Antibody Fv variants against ribosomal protein L38

The target was 60S ribosomal protein L38: MNIFYDKFNNLKPKQVQDIKNFLEITRRKDAKSACIKKNADHTKFKIRCSRYLYTLVVKDAKKATKLRESFPPALVVKEI

The starting Fv, with its heavy (H:) and light (L:) chains each numbered sequentially, was: VH: QITLKESGPTLVKPTQTLTLTCTFSGFSDDDSVLKASWIRQPPGKALEWLASILHFDSKTYNPSLKSRLTVTKDTSKNQVVLTMTNMDPVDTATYYCARLGSAEQAYWGQGTLVTVSS VL: DIQMTQSPSSLSTSVGDRVTITCRASQDIRKGLAWYQQKPGKAPKLLIYDGSKLHSGVASRFSGSGSGTDFTFTISSLQPEDVATYFCQQYYNLPTTFGQGTKLEIK

Here is the predicted structure of the unmutated complex.
Amino acid sequence: MNIFYDKFNNLKPKQVQDIKNFLEITRRKDAKSACIKKNADHTKFKIRCSRYLYTLVVKDAKKATKLRESFPPALVVKEI
Amino acid sequence: QITLKESGPTLVKPTQTLTLTCTFSGFSDDDSVLKASWIRQPPGKALEWLASILHFDSKTYNPSLKSRLTVTKDTSKNQVVLTMTNMDPVDTATYYCARLGSAEQAYWGQGTLVTVSS
Amino acid sequence: DIQMTQSPSSLSTSVGDRVTITCRASQDIRKGLAWYQQKPGKAPKLLIYDGSKLHSGVASRFSGSGSGTDFTFTISSLQPEDVATYFCQQYYNLPTTFGQGTKLEIK
């Protein structure tokens, strides 16, 4: 995870509460990459932009799947 | 199986606002089921994407037409509604609602021809 | 916007012949391309998605290949029911855009 470590450690984290707002961030021109980590009771989404690392925690597995399906195809996504 | 059907006027006058309704049948109570795209096809020409309403009420619009378009949904009526303002004869087309995405969810309505004429 | 250019614009050939239609994207779209069949007065029918994947229930004589900017659609042996207009769609970037279509006829 060296590239993940470099990219995510250099950005100010910003937690997003609203899935719709998070999805809009995935469509921004400065959205460079996303990281998705599935855990037993939640899925964590991260989007690297120019200034912030936006994060969202989704507990509902169905919502997490729908959110992943809604990402733009051009966005580089790494699933852990 | 989900089915989609377009409804609305078949003739509008220039400058009028077009309102088209896409009605879904054969589906569940999940809000995300009402995702749809509006696409039009002028006679003899290529299809043109207009707008989409996606999961979480996320909306996207063709930038060239965005100032004229509004897409909304009404889950109580199983409907997605497109509004297009300031219609012009060049907007004459067959208008489709469709559920685009993975191979398992590629459904199209039959389309409705809208003619814009004085 | 990404423009999709199809070739040829029309094609007339015989039952049993191999048919090849191409689409070129103005930018790299990776494999974000679908092929549709449209008969007169009917809605488009999805045949191929992600450049080469056959949609459920579609006959195996239809295939697609390519990635990046150059994509090919093939009917291995033309059947009478395949008379239609065929077109591509890129869904890699918004706005999603469509080719102008290829009208396929039988001699």
């Amino acid at each position: 995870m060296n590239i993940f470590y470099d990219k995510f450690n250099n950005l100010k984290p910003k937690q997003v509460q609203d899935i719709k707002n998070f999805l809009e961030i995935t469509r921004r021109k400065d959205a460079k990459s996303a990281c998705i980590k599935k855990n037993a009771d939640h899925t964590k989404f991260k989007i690297r932009c120019s200034r912030y690392l936006y994060t969202l925690v989704v507990k509902d597995a169905k919502k997490a799947t729908k959110l992943r399906e809604s990402f733009p195809p051009a966005l580089v996504v790494k699933e852990i | 199986q989900i089915t989609l059907k377009e409804s609305g006027p078949t003739l509008v006058k220039p400058t009028q606002t077009l309102t088209l309704t896409c009605t879904f049948s054969g589906f569940s109570d999940d809000d995300s089921v009402l995702k749809a795209s509006w696409i039009r096809q002028p006679p003899g020409k290529a299809l043109e994407w207009l707008a989409s309403i996606l999961h979480f009420d996320s909306k996207t619009y063709n930038p060239s037409l965005k100032s004229r378009l509004t897409v909304t949904k009404d889950t109580s009526k199983n409907q997605v509604v497109l509004t297009m303002t300031n219609m012009d004869p060049v907007d004459t087309a067959t208008y489709y609602c469709a559920r685009l995405g993975s191979a398992e969810q590629a459904y199209w309505g039959q389309g409705t021809l809208v003619t814009v004429s004085s | 916007d990404i423009q999709m250019t199809q070739s040829p614009s029309s094609l007339s050939t015989s039952v049993g012949d191999r048919v090849t239609i191409t689409c070129r994207a103005s930018q790299d779209i990776r494999k974000g391309l679908a092929w549709y069949q449209q008969k007169p007065g009917k809605a488009p029918k999805l045949l191929i998605y992600d450049g080469s994947k056959l949609h459920s229930g579609v006959a195996s004589r239809f295939s697609g290949s390519g990635s990046g900017t150059d994509f090919t659609f093939t009917i291995s042996s033309l059947q009478p029911e395949d008379v239609a207009t065929y077109f591509c769609q890129q869904y890699y970037n918004l706005p999603t855009t469509f080719g102008q279509g290829t009208k396929l006829e039988i001699k």

All structures and outcomes here came from comparing computer predictions of the complex, and none was measured.

1. The replacement H:His55→Thr was made in the starting Fv, which served as the template, meaning the best design so far. This CDR-H2 histidine rested against the target's Lys66 (target residues carry no prefix). Predicted binding was much weaker, and the variant could not be placed reliably on the target. The short, branched threonine probably could not cover the lysine's long side chain as the flat ring had.

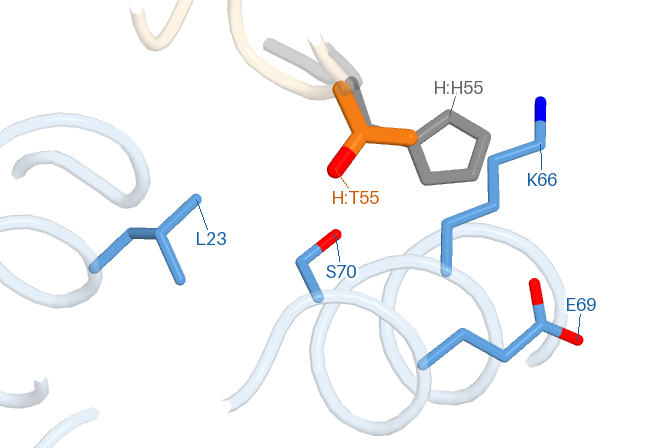
H:His55→Thr laid onto the template's pose near Lys66, Glu69 and Ser70, with the old side chain gray, the new one orange and target residues blue. In every panel, a dashed line is a polar contact in that particular model; the description keeps to bonds found in a majority of the models.

2. H:Asp30→Thr changed a CDR-H1 residue that only grazed Lys66. Computed binding went down, and no dependable binding geometry emerged. Losing a negative charge near the lysine may have mattered, although so marginal a contact explained little.

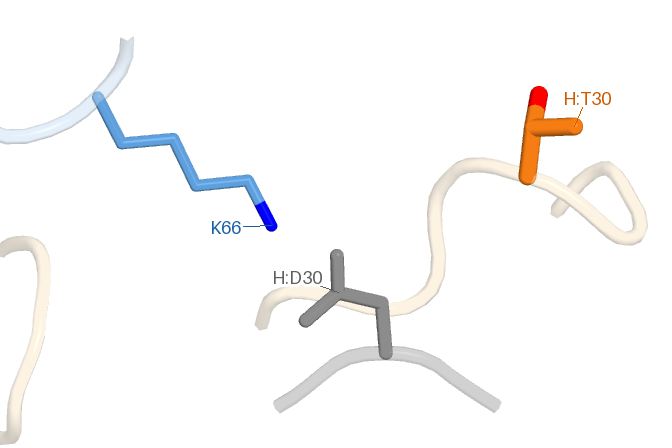
H:Asp30→Thr beside Lys66, overlaid on the template's pose.

3. H:Ser58→Phe replaced a CDR-H2 serine that was hydrogen-bonded to Arg27. The variant came out far ahead in the prediction and became the template. The ring lay against Lys20, Leu23, Glu24 and Arg27, along one face of a helix. Long charged side chains have greasy stems, and burying these together with the leucine was probably worth more than the serine's bond. Elsewhere, H:His55 gained a hydrogen bond to Glu69 and L:Tyr91 settled against Pro73. Meanwhile H:Asp57 lost its backbone hydrogen bond to Lys20, H:Thr60 its packing with Arg27, and L:Tyr92 its packing with Pro73.

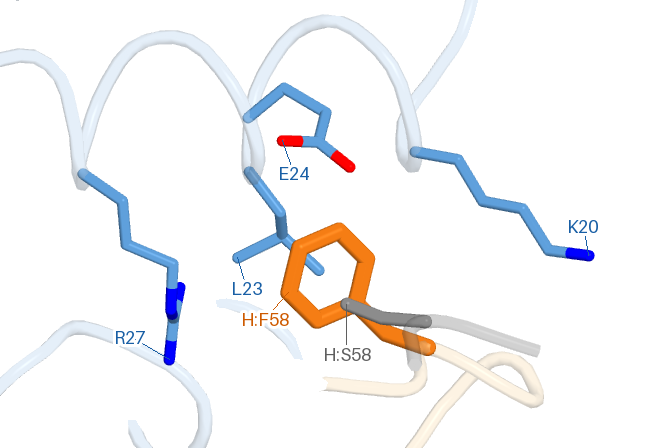
H:Ser58→Phe with Lys20, Leu23, Glu24 and Arg27.

4. H:Leu54→Val + H:Phe58→Trp shortened a CDR-H2 leucine that brushed Arg27 and Ser70, and enlarged the ring lying on Lys20, Leu23, Glu24 and Arg27. Predicted binding was sharply reduced, with no trustworthy model of the complex. Tryptophan may have been too bulky, or valine may have supported the loop poorly, but this step could not separate the two.

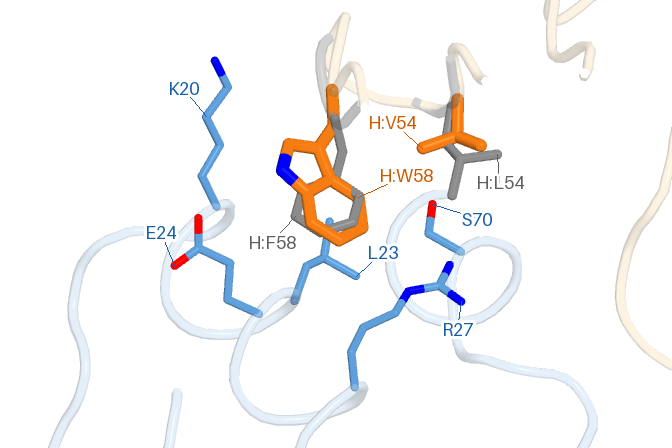
H:Leu54→Val + H:Phe58→Trp with Lys20, Leu23, Glu24, Arg27 and Ser70.

5. H:Leu54→Asp changed only the leucine, with its light contacts to Arg27 and Ser70. This design came out far behind in the prediction, and its position on the target was uncertain. An acid near arginine can look attractive, but the site may have been too sheltered for a charge, or the leucine may have helped to shape CDR-H2.

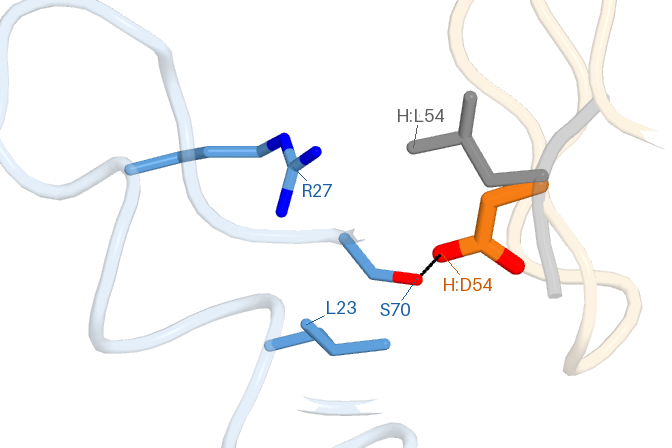
H:Leu54→Asp with Leu23, Arg27 and Ser70.

6. H:Asp57→Tyr put an aromatic ring in place of the CDR-H2 aspartate that formed a salt bridge with Lys20. Computed binding went down steeply. No reliable complex was available to inspect, but neutral tyrosine cannot make that charge pair, which was the likely cause.

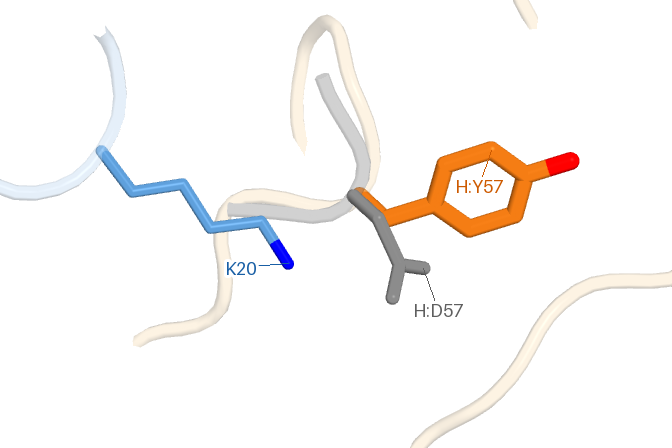
H:Asp57→Tyr beside Lys20, overlaid on the template's pose.

7. H:His55→Thr + H:Phe58→Val exchanged two rings for small branched side chains. The histidine had contacted Lys66 and hydrogen-bonded to Glu69, while the phenylalanine had covered Lys20, Leu23, Glu24 and Arg27. The variant was predicted to bind far more weakly. Threonine traded the histidine's contacts for a hydrogen bond to Ser70, and valine kept Lys20, Leu23 and Glu24 but no longer reached Arg27. The new bond apparently did not repay the lost coverage, though each replacement's share was unclear.

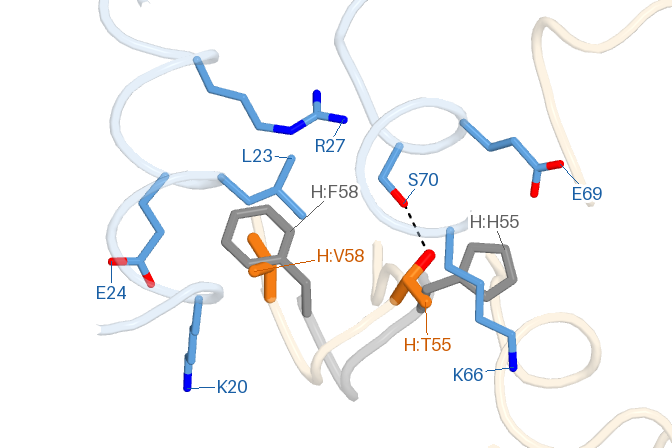
H:His55→Thr + H:Phe58→Val with Lys20, Leu23, Glu24, Arg27, Lys66, Glu69 and Ser70.

8. H:Ala103→Gly removed a methyl group from a CDR-H3 residue that had no consistent contact with the target. Predicted binding was improved, and this design took over as the template. The glycine made only a glancing contact with Pro73, too little to explain the gain. Extra room or backbone freedom may have let the loop sit more comfortably.

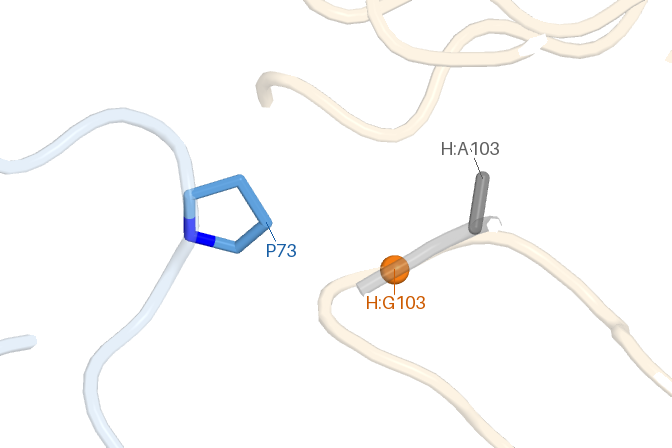
H:Ala103→Gly near Pro73, with the earlier binder laid onto the variant's pose.

9. H:Lys35→Asp + H:Phe56→Ile altered a CDR-H1 lysine that hydrogen-bonded to the backbone of Glu69 and a CDR-H2 ring nestled among Ile19, Lys63, Lys66 and Leu67. The pair came out far behind in the prediction and gave no convincing docked structure. Aspartate cannot donate the lysine's hydrogen bond and might have repelled Glu69, while isoleucine might have underfilled the ring's site. Either could have been responsible.

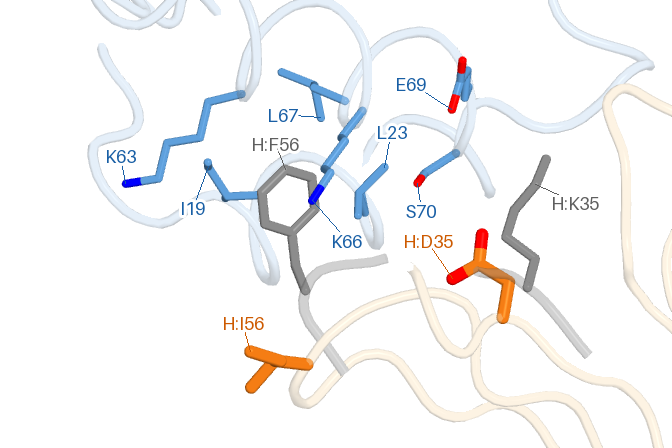
H:Lys35→Asp + H:Phe56→Ile overlaid on the template's pose near Ile19, Lys63, Lys66, Leu67 and Glu69.

10. H:Asp57→Trp placed the largest aromatic side chain at the position paired with Lys20. Predicted binding was much weaker, and the binding mode was left unresolved. As with tyrosine, the simplest reading was that added ring surface could not stand in for the salt bridge, although bulk may also have hurt in both cases.

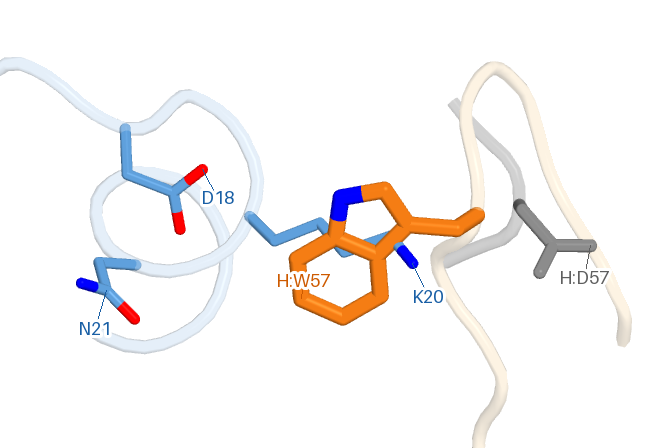
H:Asp57→Trp overlaid on the template's pose near Asp18, Lys20 and Asn21.

11. H:Ser102→Thr added a methyl group to a CDR-H3 serine that skimmed Pro73. Computed binding went down. The threonine lightly touched Glu69 instead, and both the H:Asp31 salt bridge to Lys66 and the packing of H:Leu54 against Ser70 disappeared. These more distant losses suggested that the branch had nudged the Fv out of its earlier seating.

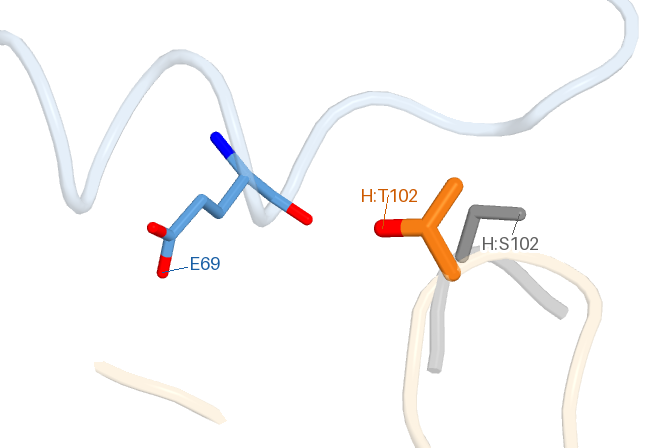
H:Ser102→Thr with Glu69.

12. H:Phe58→Gln + L:Tyr91→Arg substituted polar side chains for the ring on Lys20, Leu23, Glu24 and Arg27 and for the CDR-L3 ring on Pro73. Predicted binding was greatly reduced. Glutamine retained only Leu23, and arginine hardly reached Pro73. Also lost were the contacts of H:Asp31 with Lys66, H:Lys35 with the Glu69 backbone, and H:Leu54 with Ser70. Poorer nonpolar packing at one or both sites probably loosened the wider interface.

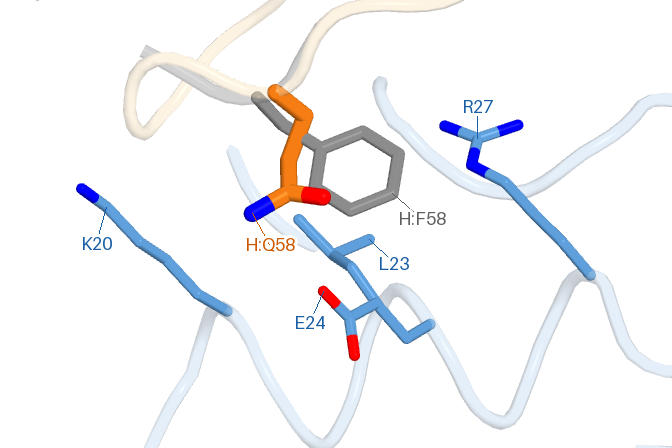
H:Phe58→Gln with Lys20, Leu23, Glu24 and Arg27.

13. H:Phe56→Leu kept a hydrophobic side chain at the position surrounded by Ile19, Lys63, Lys66 and Leu67. The variant was predicted to bind much more weakly and had no well-defined placement. Hydrophobicity alone seemed insufficient here. The site probably needed the ring's size and flat shape, which also fitted the isoleucine variant in step 9.

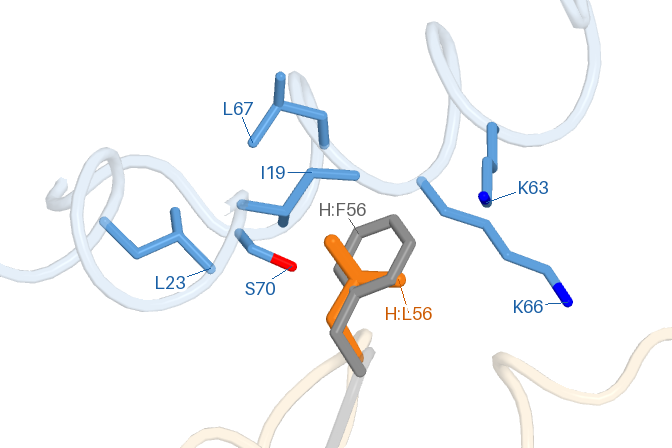
H:Phe56→Leu overlaid on the template's pose near Ile19, Lys63, Lys66 and Leu67.

14. L:Gly32→Leu + L:Asn93→Leu changed a CDR-L1 glycine with no persistent target contact and a CDR-L3 asparagine at the fringe of Ala74. Predicted binding was stronger, and both replacements entered the template. L:Leu32 sat against Pro73 and Ala74, and nearby L:Arg30 gained packing with Ala74, whereas L:Leu93 made no lasting contact. Covering this small nonpolar loop from position 32 was a plausible explanation, but neither replacement was tested alone.

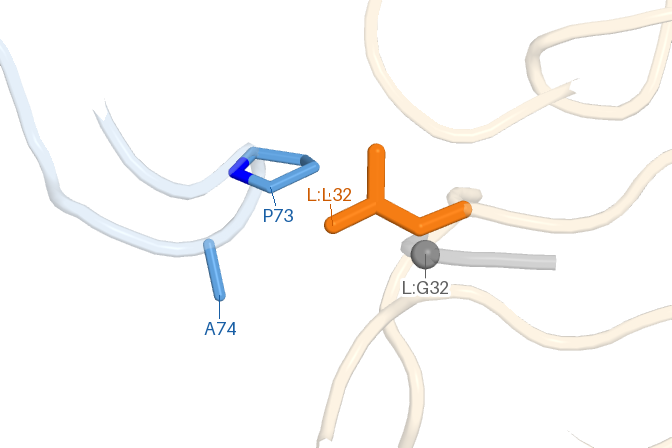
L:Gly32→Leu with Pro73 and Ala74.

15. H:Thr60→Ile made a CDR-H2 residue in faint contact with Arg27 more hydrophobic. Predicted binding was essentially unchanged, so the template was kept. Isoleucine did pack against Arg27, but Lys20 lost both its salt bridge with H:Asp57 and its contact with H:Phe58. The gain at one end of this helical patch may have been cancelled at the other.

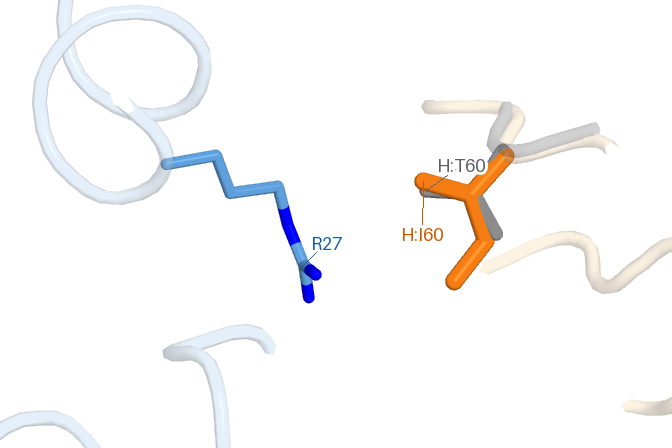
H:Thr60→Ile with Arg27.

16. H:Asp30→Glu lengthened a CDR-H1 acid that had no regular target contact in this template. The variant came out about level in the prediction and was not carried forward. Glutamate also stayed clear of the target. Set beside step 2, this hinted that charge mattered more than length, although the two steps used different templates.

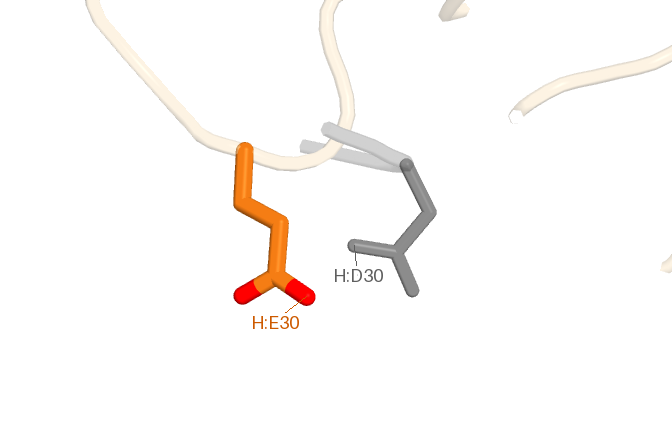
H:Asp30→Glu, with the earlier binder laid onto the variant's pose and no target residue close enough to draw.

17. L:Arg30→Glu reversed the charge of a CDR-L1 residue that leaned on Ala74 and hydrogen-bonded to its backbone. Computed binding stayed about the same, and the template remained in place. Glutamate kept neither interaction, which suggested that the arginine's contacts were worth little, as is common for flexible side chains that can bond to water instead.

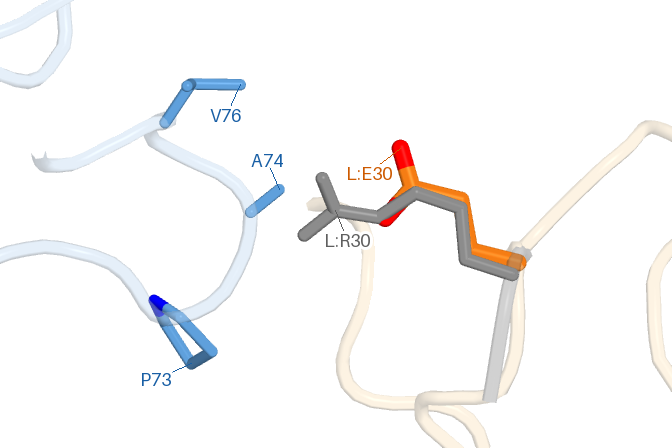
L:Arg30→Glu with Pro73, Ala74 and Val76.

The best design overall was the template from step 14, carrying H:Ser58→Phe + H:Ala103→Gly + L:Gly32→Leu + L:Asn93→Leu. Its interface was modelled with confidence, and it was predicted to bind far more tightly than the starting Fv.

Its sequence was: VH: QITLKESGPTLVKPTQTLTLTCTFSGFSDDDSVLKASWIRQPPGKALEWLASILHFDFKTYNPSLKSRLTVTKDTSKNQVVLTMTNMDPVDTATYYCARLGSGEQAYWGQGTLVTVSS VL: DIQMTQSPSSLSTSVGDRVTITCRASQDIRKLLAWYQQKPGKAPKLLIYDGSKLHSGVASRFSGSGSGTDFTFTISSLQPEDVATYFCQQYYLLPTTFGQGTKLEIK

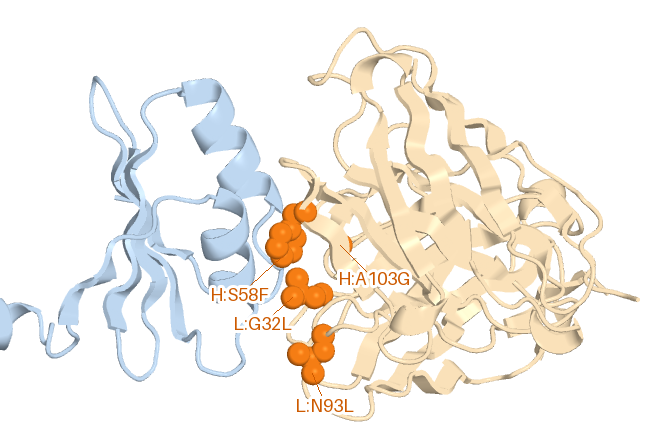
The whole final complex, with the target pale blue, the binder pale orange and side chains that differ from the start as orange spheres.

Against this target, the predictions favored an interface carried by CDR-H2 on the helices. They preferred phenylalanine at H:56, among Ile19, Lys63, Lys66 and Leu67, and again at H:58, across Lys20, Leu23, Glu24 and Arg27. Beside these they favored a histidine at H:55 for Lys66 and Glu69, a nonpolar leucine at H:54 against Ser70, and an acid at H:57 facing Lys20. CDR-H1 added polar links from H:Asp31 to Lys66 and from H:Lys35 to the Glu69 backbone, though their individual worth was not established.

Around the Pro73 and Ala74 loop, the predictions favored small CDR-H3 residues, H:Ser102 and H:Gly103, along with nonpolar cover from L:Tyr91, L:Tyr92 and L:Leu32, the last introduced together with L:Leu93. Isoleucine at H:60 and glutamate at H:30 or L:30 were tolerated without benefit. The changes to avoid, judging by computed binding, were swapping the CDR-H2 rings for smaller or non-aromatic side chains, putting an acid at H:54, trading the H:57 acid for a bulky ring, and placing threonine at H:30 or H:102.